A phenylalanine on one of the target's helices anchors this site, with isoleucines nearby and charged side chains around them. The target is a bacterial RelE/ParE family toxin from a type II toxin-antitoxin system, and the binder is a helical minibinder of 63 residues.

Target sequence: MKIRILESAIEDLKRGYEFYEKLSKGLGGYFIDTLFSDIDSLQLYGGIHQRQFGYHRMLSKRFPFAIYYKVHEDTVIVYAILDCRQNPNKIQKRLNF

Starting binder: MTLAEIYLEKANRATTPLKRAKYEGLAIMSEIERKNNGDPDKLTPEQKEEFAEALVSVARAMQ

The predicted pose of the binder on its target:
């Protein structure tokens, strides 16, 4: 399957990078490395994950983040990459807009 | 050795186009952070665009 990452999800990755890099030098790099590896797996596994708020939800292997995506005409479209520990209402509001 | 130089070495040794693109992007991002003493709030508009383009470049390598 093809993968498309929306600009909003790219901004999510940037914010995640900045957060972890401030915590420890090099940790932002591990975050990006891990998250792109998780997203790459969707070329094979796109569409198998359970839905939340109308989106498929894949958990990152190593970070407390979820990848929200939809499948359209053999393309995985990544809409958001969000911290799992935040309020579910905030996640739902983000995904409705 | 800077973190950007480490990432460039990893890019040079990468065995797949995706790994190479990822490490090249990380090198760019790391160098921008170094020039601003790790303060992402002080990025110029040009640096913000360069940072975002690095992430976009990695995303395109997946397609």
């Amino acid at each position: 399957m093809k993968i498309r990452i929306l600009e909003s999800a790219i901004e999510d990755l940037k914010r995640g990078y900045e957060f972890y890099e401030k915590l420890s030098k090099g940790l932002g790099g591990y975050f990006i490395d891990t998250l792109f590896s998780d997203i790459d797996s969707l070329q094979l596994y796109g569409g198998i994950h359970q839905r939340q708020f109308g989106y498929h939800r894949m958990l990152s292997k190593r970070f407390p983040f979820a990848i929200y995506y939809k499948v359209h005409e053999d393309t995985v479209i990544v809409y958001a990459i969000l911290d799992c520990r935040q309020n579910p209402n905030k996640i739902q509001k983000r995904l409705n807009f | 050795m800077t973190l950007a130089e480490i990432y460039l070495e990893k890019a040079n040794r990468a065995t797949t186009p995706l790994k190479r693109a990822k490490y090249e992007g990380l090198a760019i991002m790391s160098e921008i952070e170094r020039k601003n003493n790790g303060d992402p709030d002080k990025l110029t508009p040009e640096q913000k665009e360069e940072f975002a383009e690095a992430l976009v470049s990695v995303a395109r390598a997946m397609q």

All structures and effects here come from computer prediction, not measurement.

At the start, the binder's third helix sets L55, V58 and M62 against that phenylalanine, target F36, while its second helix and the following loop meet target I32, Y17, E18 and K22. Each round modifies the template, meaning the best design so far, and is judged against it.

Does predicted binding rise after M29R? No, it falls. M29, on the binder's second helix, only grazes target Y17, yet with arginine there the binder has no reliable placement. So faint a contact explains little, though a charge may be hard to accommodate here.

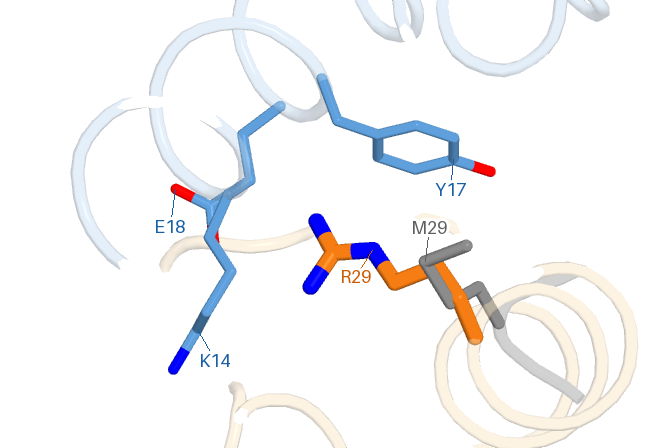
M29R is shown with the old side chain in gray, the new one in orange, and target K14, Y17 and E18 in blue. The close-ups each come from a single predicted structure, whose polar contacts are dashed; some don't hold up in repeat predictions, and the text doesn't count them.

Does F51D cost us anything in binding? Yes, the prediction is weaker. F51, on the third helix, rests against target K14 and Y17, and the aspartate variant cannot be positioned with confidence. A short carboxylate probably cannot replace a ring that covers both the tyrosine and the lysine's hydrocarbon stem.

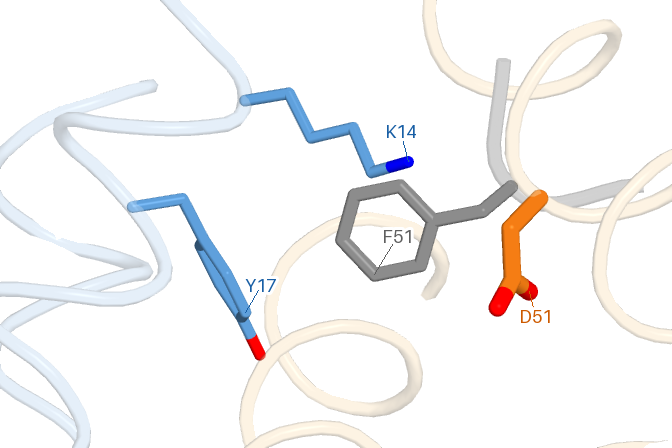
F51D is laid onto the earlier design's pose beside target K14 and Y17.

True or false: would V58I outperform the template? True, by a wide predicted margin, and it becomes the new template. Both side chains at this third-helix position press on target F36. Isoleucine keeps valine's branch near the backbone and adds one carbon, which likely fills the space beside the ring more fully.

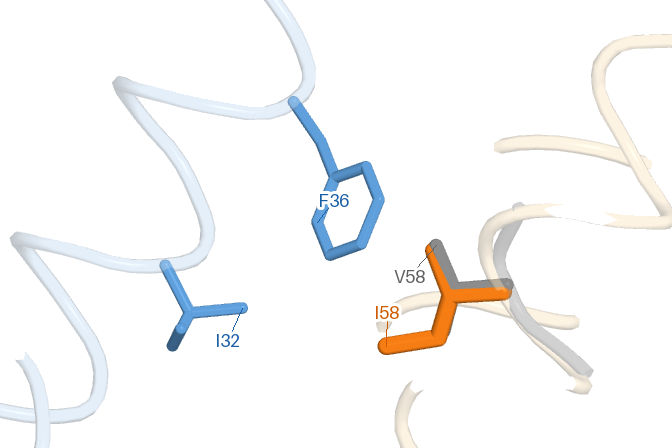
V58I appears with target I32 and F36.

How would binding shift if the binder took on I58L? It is predicted to weaken sharply, so I58 stays. Isoleucine lies against target F36, whereas leucine yields no dependable complex. The two are equal in size and similarly hydrophobic, which suggests that the position of the branch matters here.

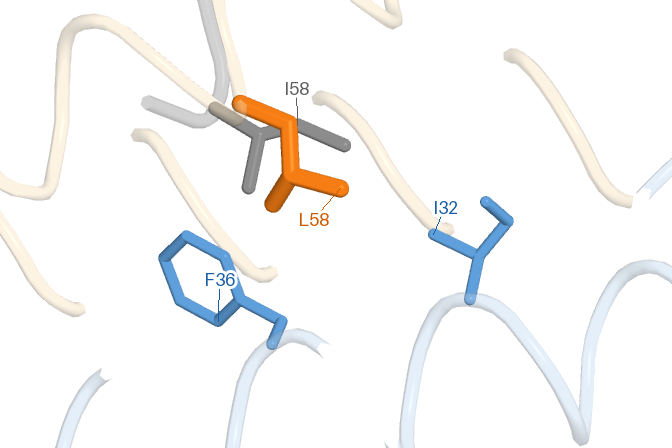
I58L is drawn beside target I32 and F36.

Would V56W/M62T bind less well than the template? Yes, it is expected to. On the third helix, W56 turns a glancing touch on target I10 into contact with E7 and I10. T62 keeps target F36 but trades I39 and D40 for I5. Binder A59 also shifts from target I5 to F36, binder Q63 gains target I3, and binder L55 loses target L13. Threonine's shorter reach may be responsible, but this round does not separate the substitutions.

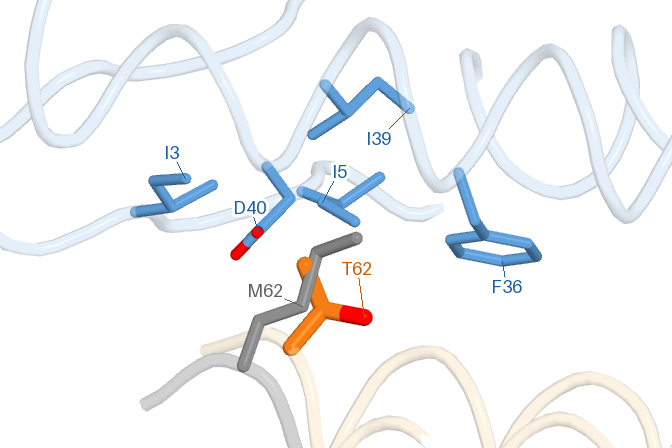
M62T is shown with target I3, I5, F36, I39 and D40.

Does modelled binding rise after L3I/L55G? No, it falls steeply. L3, on the first helix, merely brushes target G26, while L55, on the third, nestles among target I10, L13, K14, I32 and F36. The variant's placement is uncertain. Glycine removes that central side chain and tends to destabilize helices, making it the likelier cause, though neither change is tested alone.

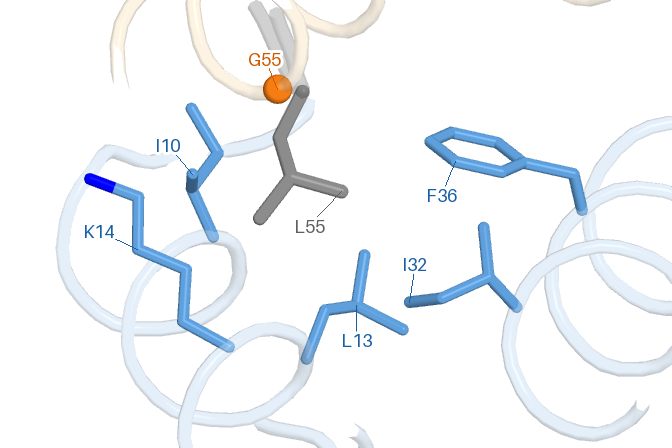
L55G appears among target I10, L13, K14, I32 and F36.

Does D41G cost us anything? Yes, predicted binding drops. D41, in the binder's loop, forms a salt bridge with target K22, which glycine hardly reaches. Losing the charge pair is a plausible reason, and a floppier loop may add to it.

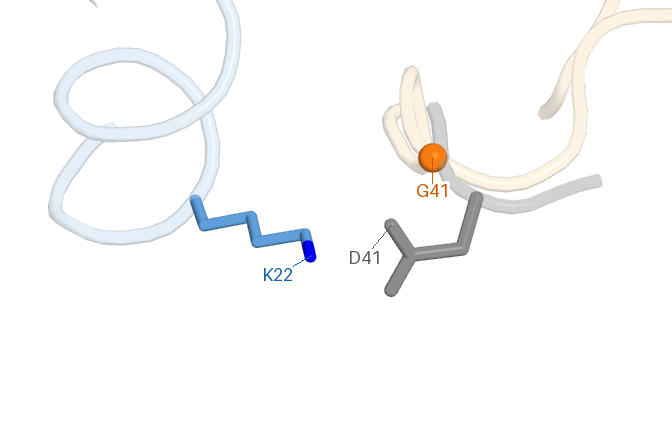
D41G is drawn next to target K22.

Is it true that V56F would outperform the template? No, the two roughly tie in the prediction, and valine stays. Phenylalanine lies against target E7 and I10, where valine only skims I10. Covering more surface at this position does not seem to be enough by itself.

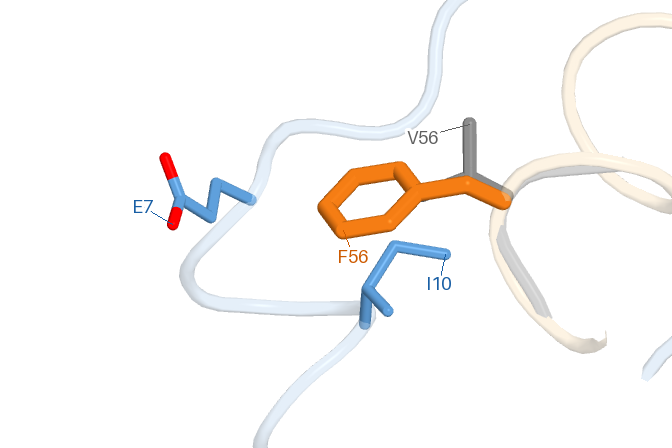
V56F is shown with target E7 and I10.

How would binding shift with P40D? It is expected to stay about level, so the template is unchanged. The loop proline leans on target E18 and K22. Aspartate keeps the E18 contact but brings two negative charges together, and binder D41 loses its salt bridge to target K22. These changes look unfavorable and do not explain the tie.

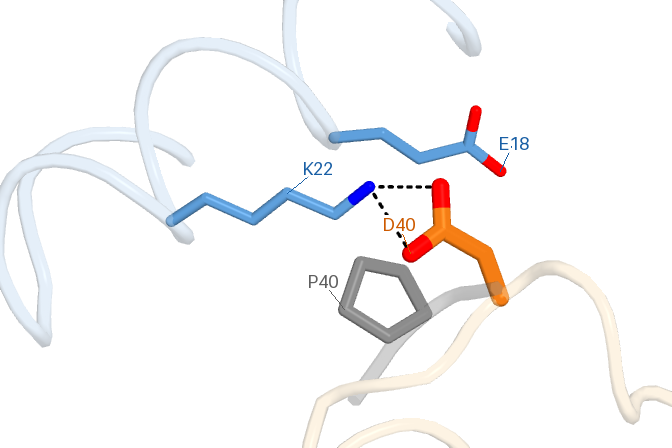
P40D appears beside target E18 and K22.

Would L26H/M29W bind less well than the template? Yes, far less well, by prediction. On the template's second helix, L26 meets target G29 and I32, and M29 now meets I32 too. The variant settles into no trustworthy arrangement. Histidine may be too polar for this patch or tryptophan too bulky, and the pair leaves both possibilities open.

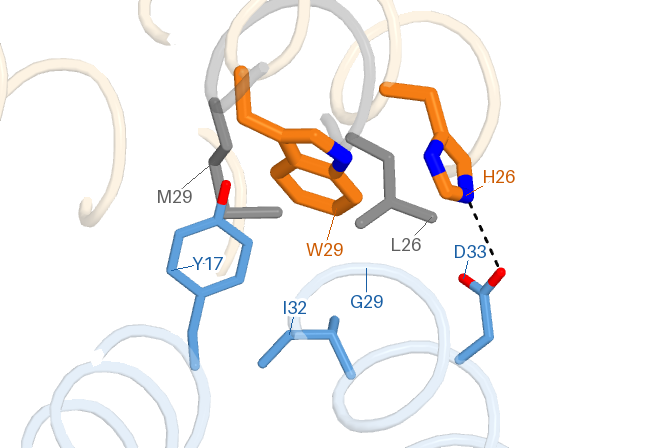
L26H/M29W is drawn with target Y17, G29, I32 and D33.

Does computed binding rise after V56L? No, it stays about flat, and valine remains. Leucine makes fuller contact with target I10, but as with phenylalanine, extra hydrophobic bulk here appears to bring little.

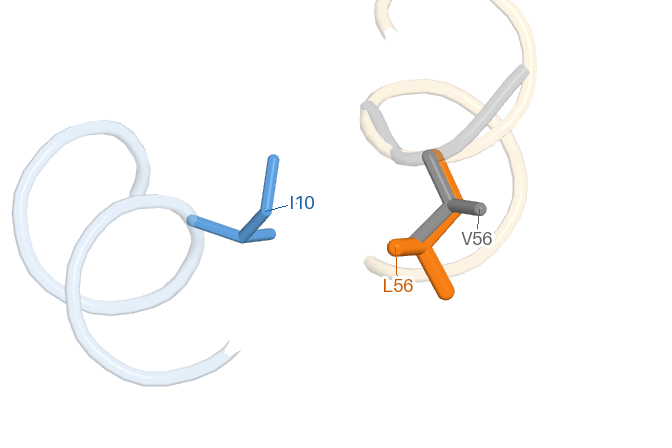
V56L is shown next to target I10.

Does L18V cost us any binding? No, it brings a predicted gain and joins the template. The smaller side chain, on the second helix, nearly lets go of target D40, while binder L26 picks up target D33 and binder V56 closes on target I10. Trimming this position may let the binder seat better elsewhere.

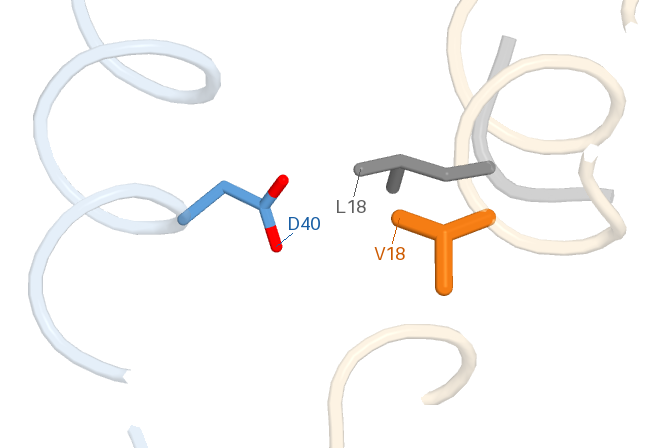
L18V appears with target D40.

True or false: would M62N beat the template? False, it is predicted to do far worse. M62 spans target F36 and D40, and with asparagine no convincing complex emerges. A short, polar amide is probably a poor substitute for a flexible, nonpolar chain along the aromatic ring.

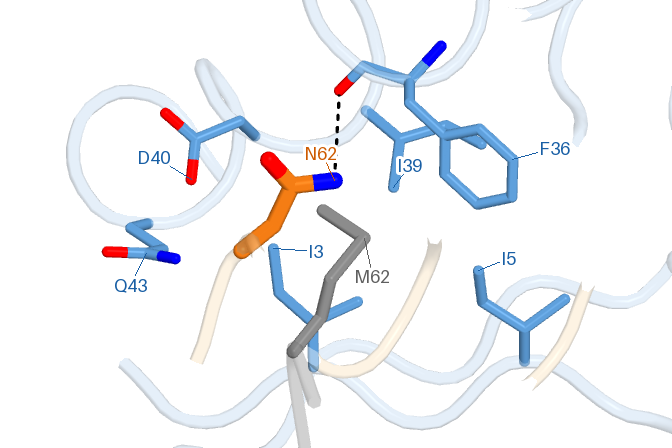
M62N is drawn among target I3, I5, F36, I39, D40 and Q43.

How would binding shift if the binder took on K22D? It is expected to weaken greatly. The binder's own K22, on the second helix, lies against target D33 and forms a salt bridge with it. The aspartate variant cannot be placed reliably, probably because it turns that attraction into repulsion.

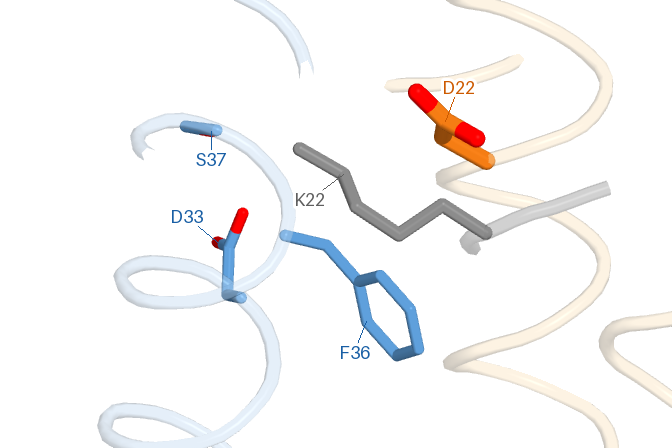
K22D is laid onto the earlier design's pose near target D33, F36 and S37.

Would D41S/M62L bind less well than the template? Yes, much less well in the model. S41 gives up the salt bridge to target K22 and finds no lasting partner. L62 keeps target F36 and D40 and adds I39, but binder P40 slips off target K22 and binder A59 off target I5. The lost charge pair echoes D41G, although either substitution could contribute.

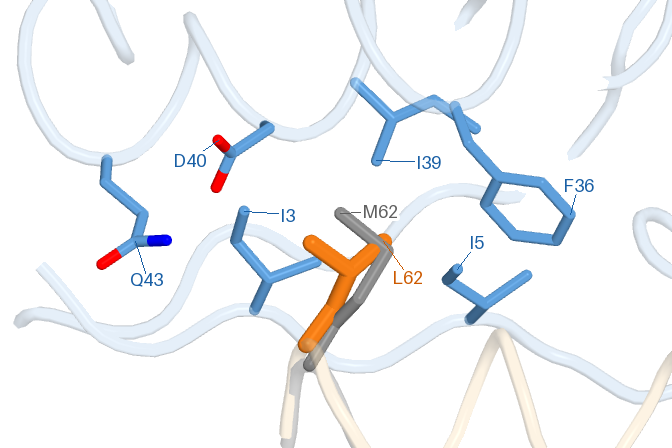
M62L is shown with target I3, I5, F36, I39, D40 and Q43.

Does predicted binding rise after P40Y/M62K? No, it falls a long way. In the template, P40 touches target E18 and K22, and M62 touches target F36 and D40. How the variant would sit is unclear. Tyrosine may reshape the loop, and lysine's charge may suit F36 poorly despite the nearby aspartate, but their shares cannot be told apart.

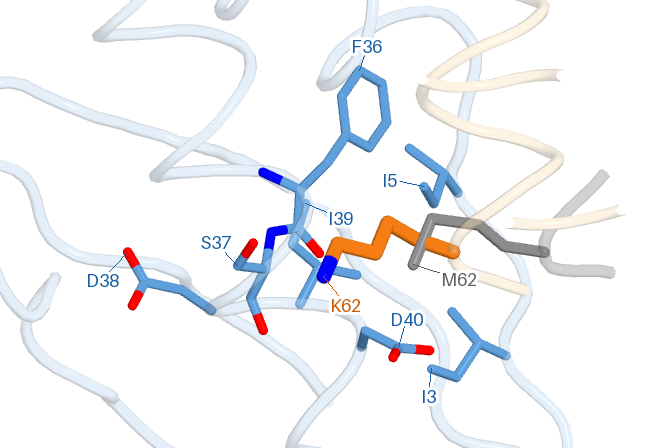
M62K is laid onto the earlier design's pose, with target residues including F36, I39 and D40.

Does A52M/V56R cost us anything? No, modelled binding improves, and both substitutions enter the template. On the third helix, A52 has no consistent partner, whereas M52 reaches target I10, E11 and K14. R56 keeps the contact with target I10 and adds a salt bridge to E7. Meanwhile, binder M29 loses target Y17 and I32. The gain could come from the new packing, the charge pair or both.

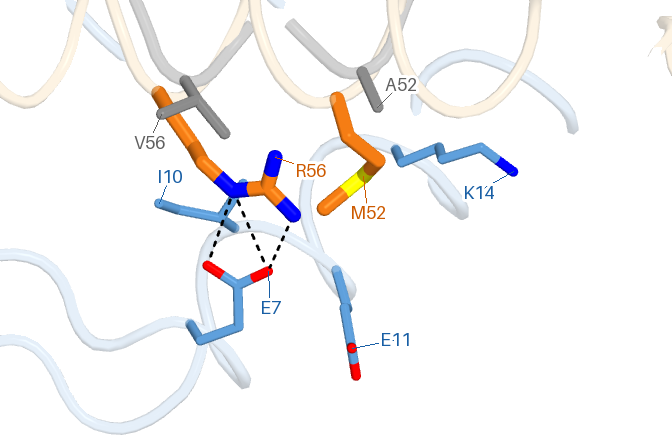
A52M/V56R appears with target E7, I10, E11 and K14.

Is it true that E33M would outperform the template? Yes, it is predicted to, and it is kept. Binder E33, on the second helix, sits against target E21, acid beside acid. Methionine retains that contact and also lies on target Y17, so it likely relieves repulsion while giving the ring a nonpolar partner.

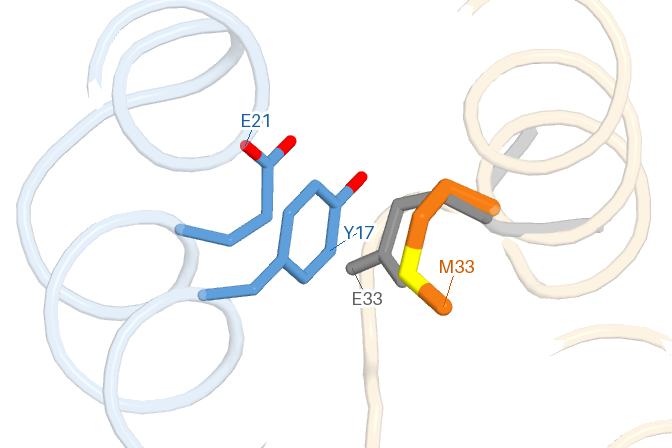
E33M is drawn beside target Y17 and E21.

Which design ranks highest overall? It carries L18V/E33M/A52M/V56R/V58I, has a confidently modelled interface, and is predicted to bind far better than the start.

Final binder: MTLAEIYLEKANRATTPVKRAKYEGLAIMSEIMRKNNGDPDKLTPEQKEEFMEALRSIARAMQ

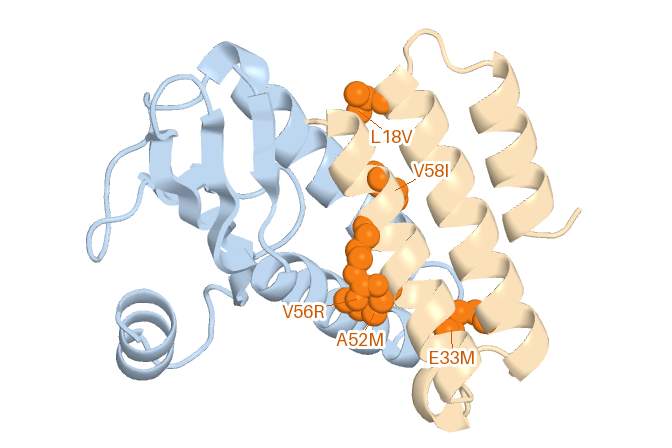
The whole final complex shows the target in pale blue and the binder in pale orange, with side chains that differ from the start as orange spheres.

What does this target want from a binder? The predictions favor a hydrophobic face on the third helix, with L55, I58 and M62 around target F36, F51 against target K14 and Y17, and a small A59 by target I5. Shape counts, since isoleucine at 58 far outranks both valine and leucine. On the second helix, they favor valine over leucine at 18, nonpolar L26 by target I32, and methionine at 33 by target Y17 and E21.

Around that core they favor opposite charges: binder K22 with target D33, and binder D41 with target K22. Binder R56, facing target E7, is favored together with M52 over target I10, whereas hydrophobic bulk alone at 56 adds little. The predictions argue against acids at binder positions 22 and 51, arginine at 29, glycine at 41 and a short polar residue at 62. On the less certain evidence of paired substitutions, they also discourage stripping the side chain from 55 or putting rings at both 26 and 29.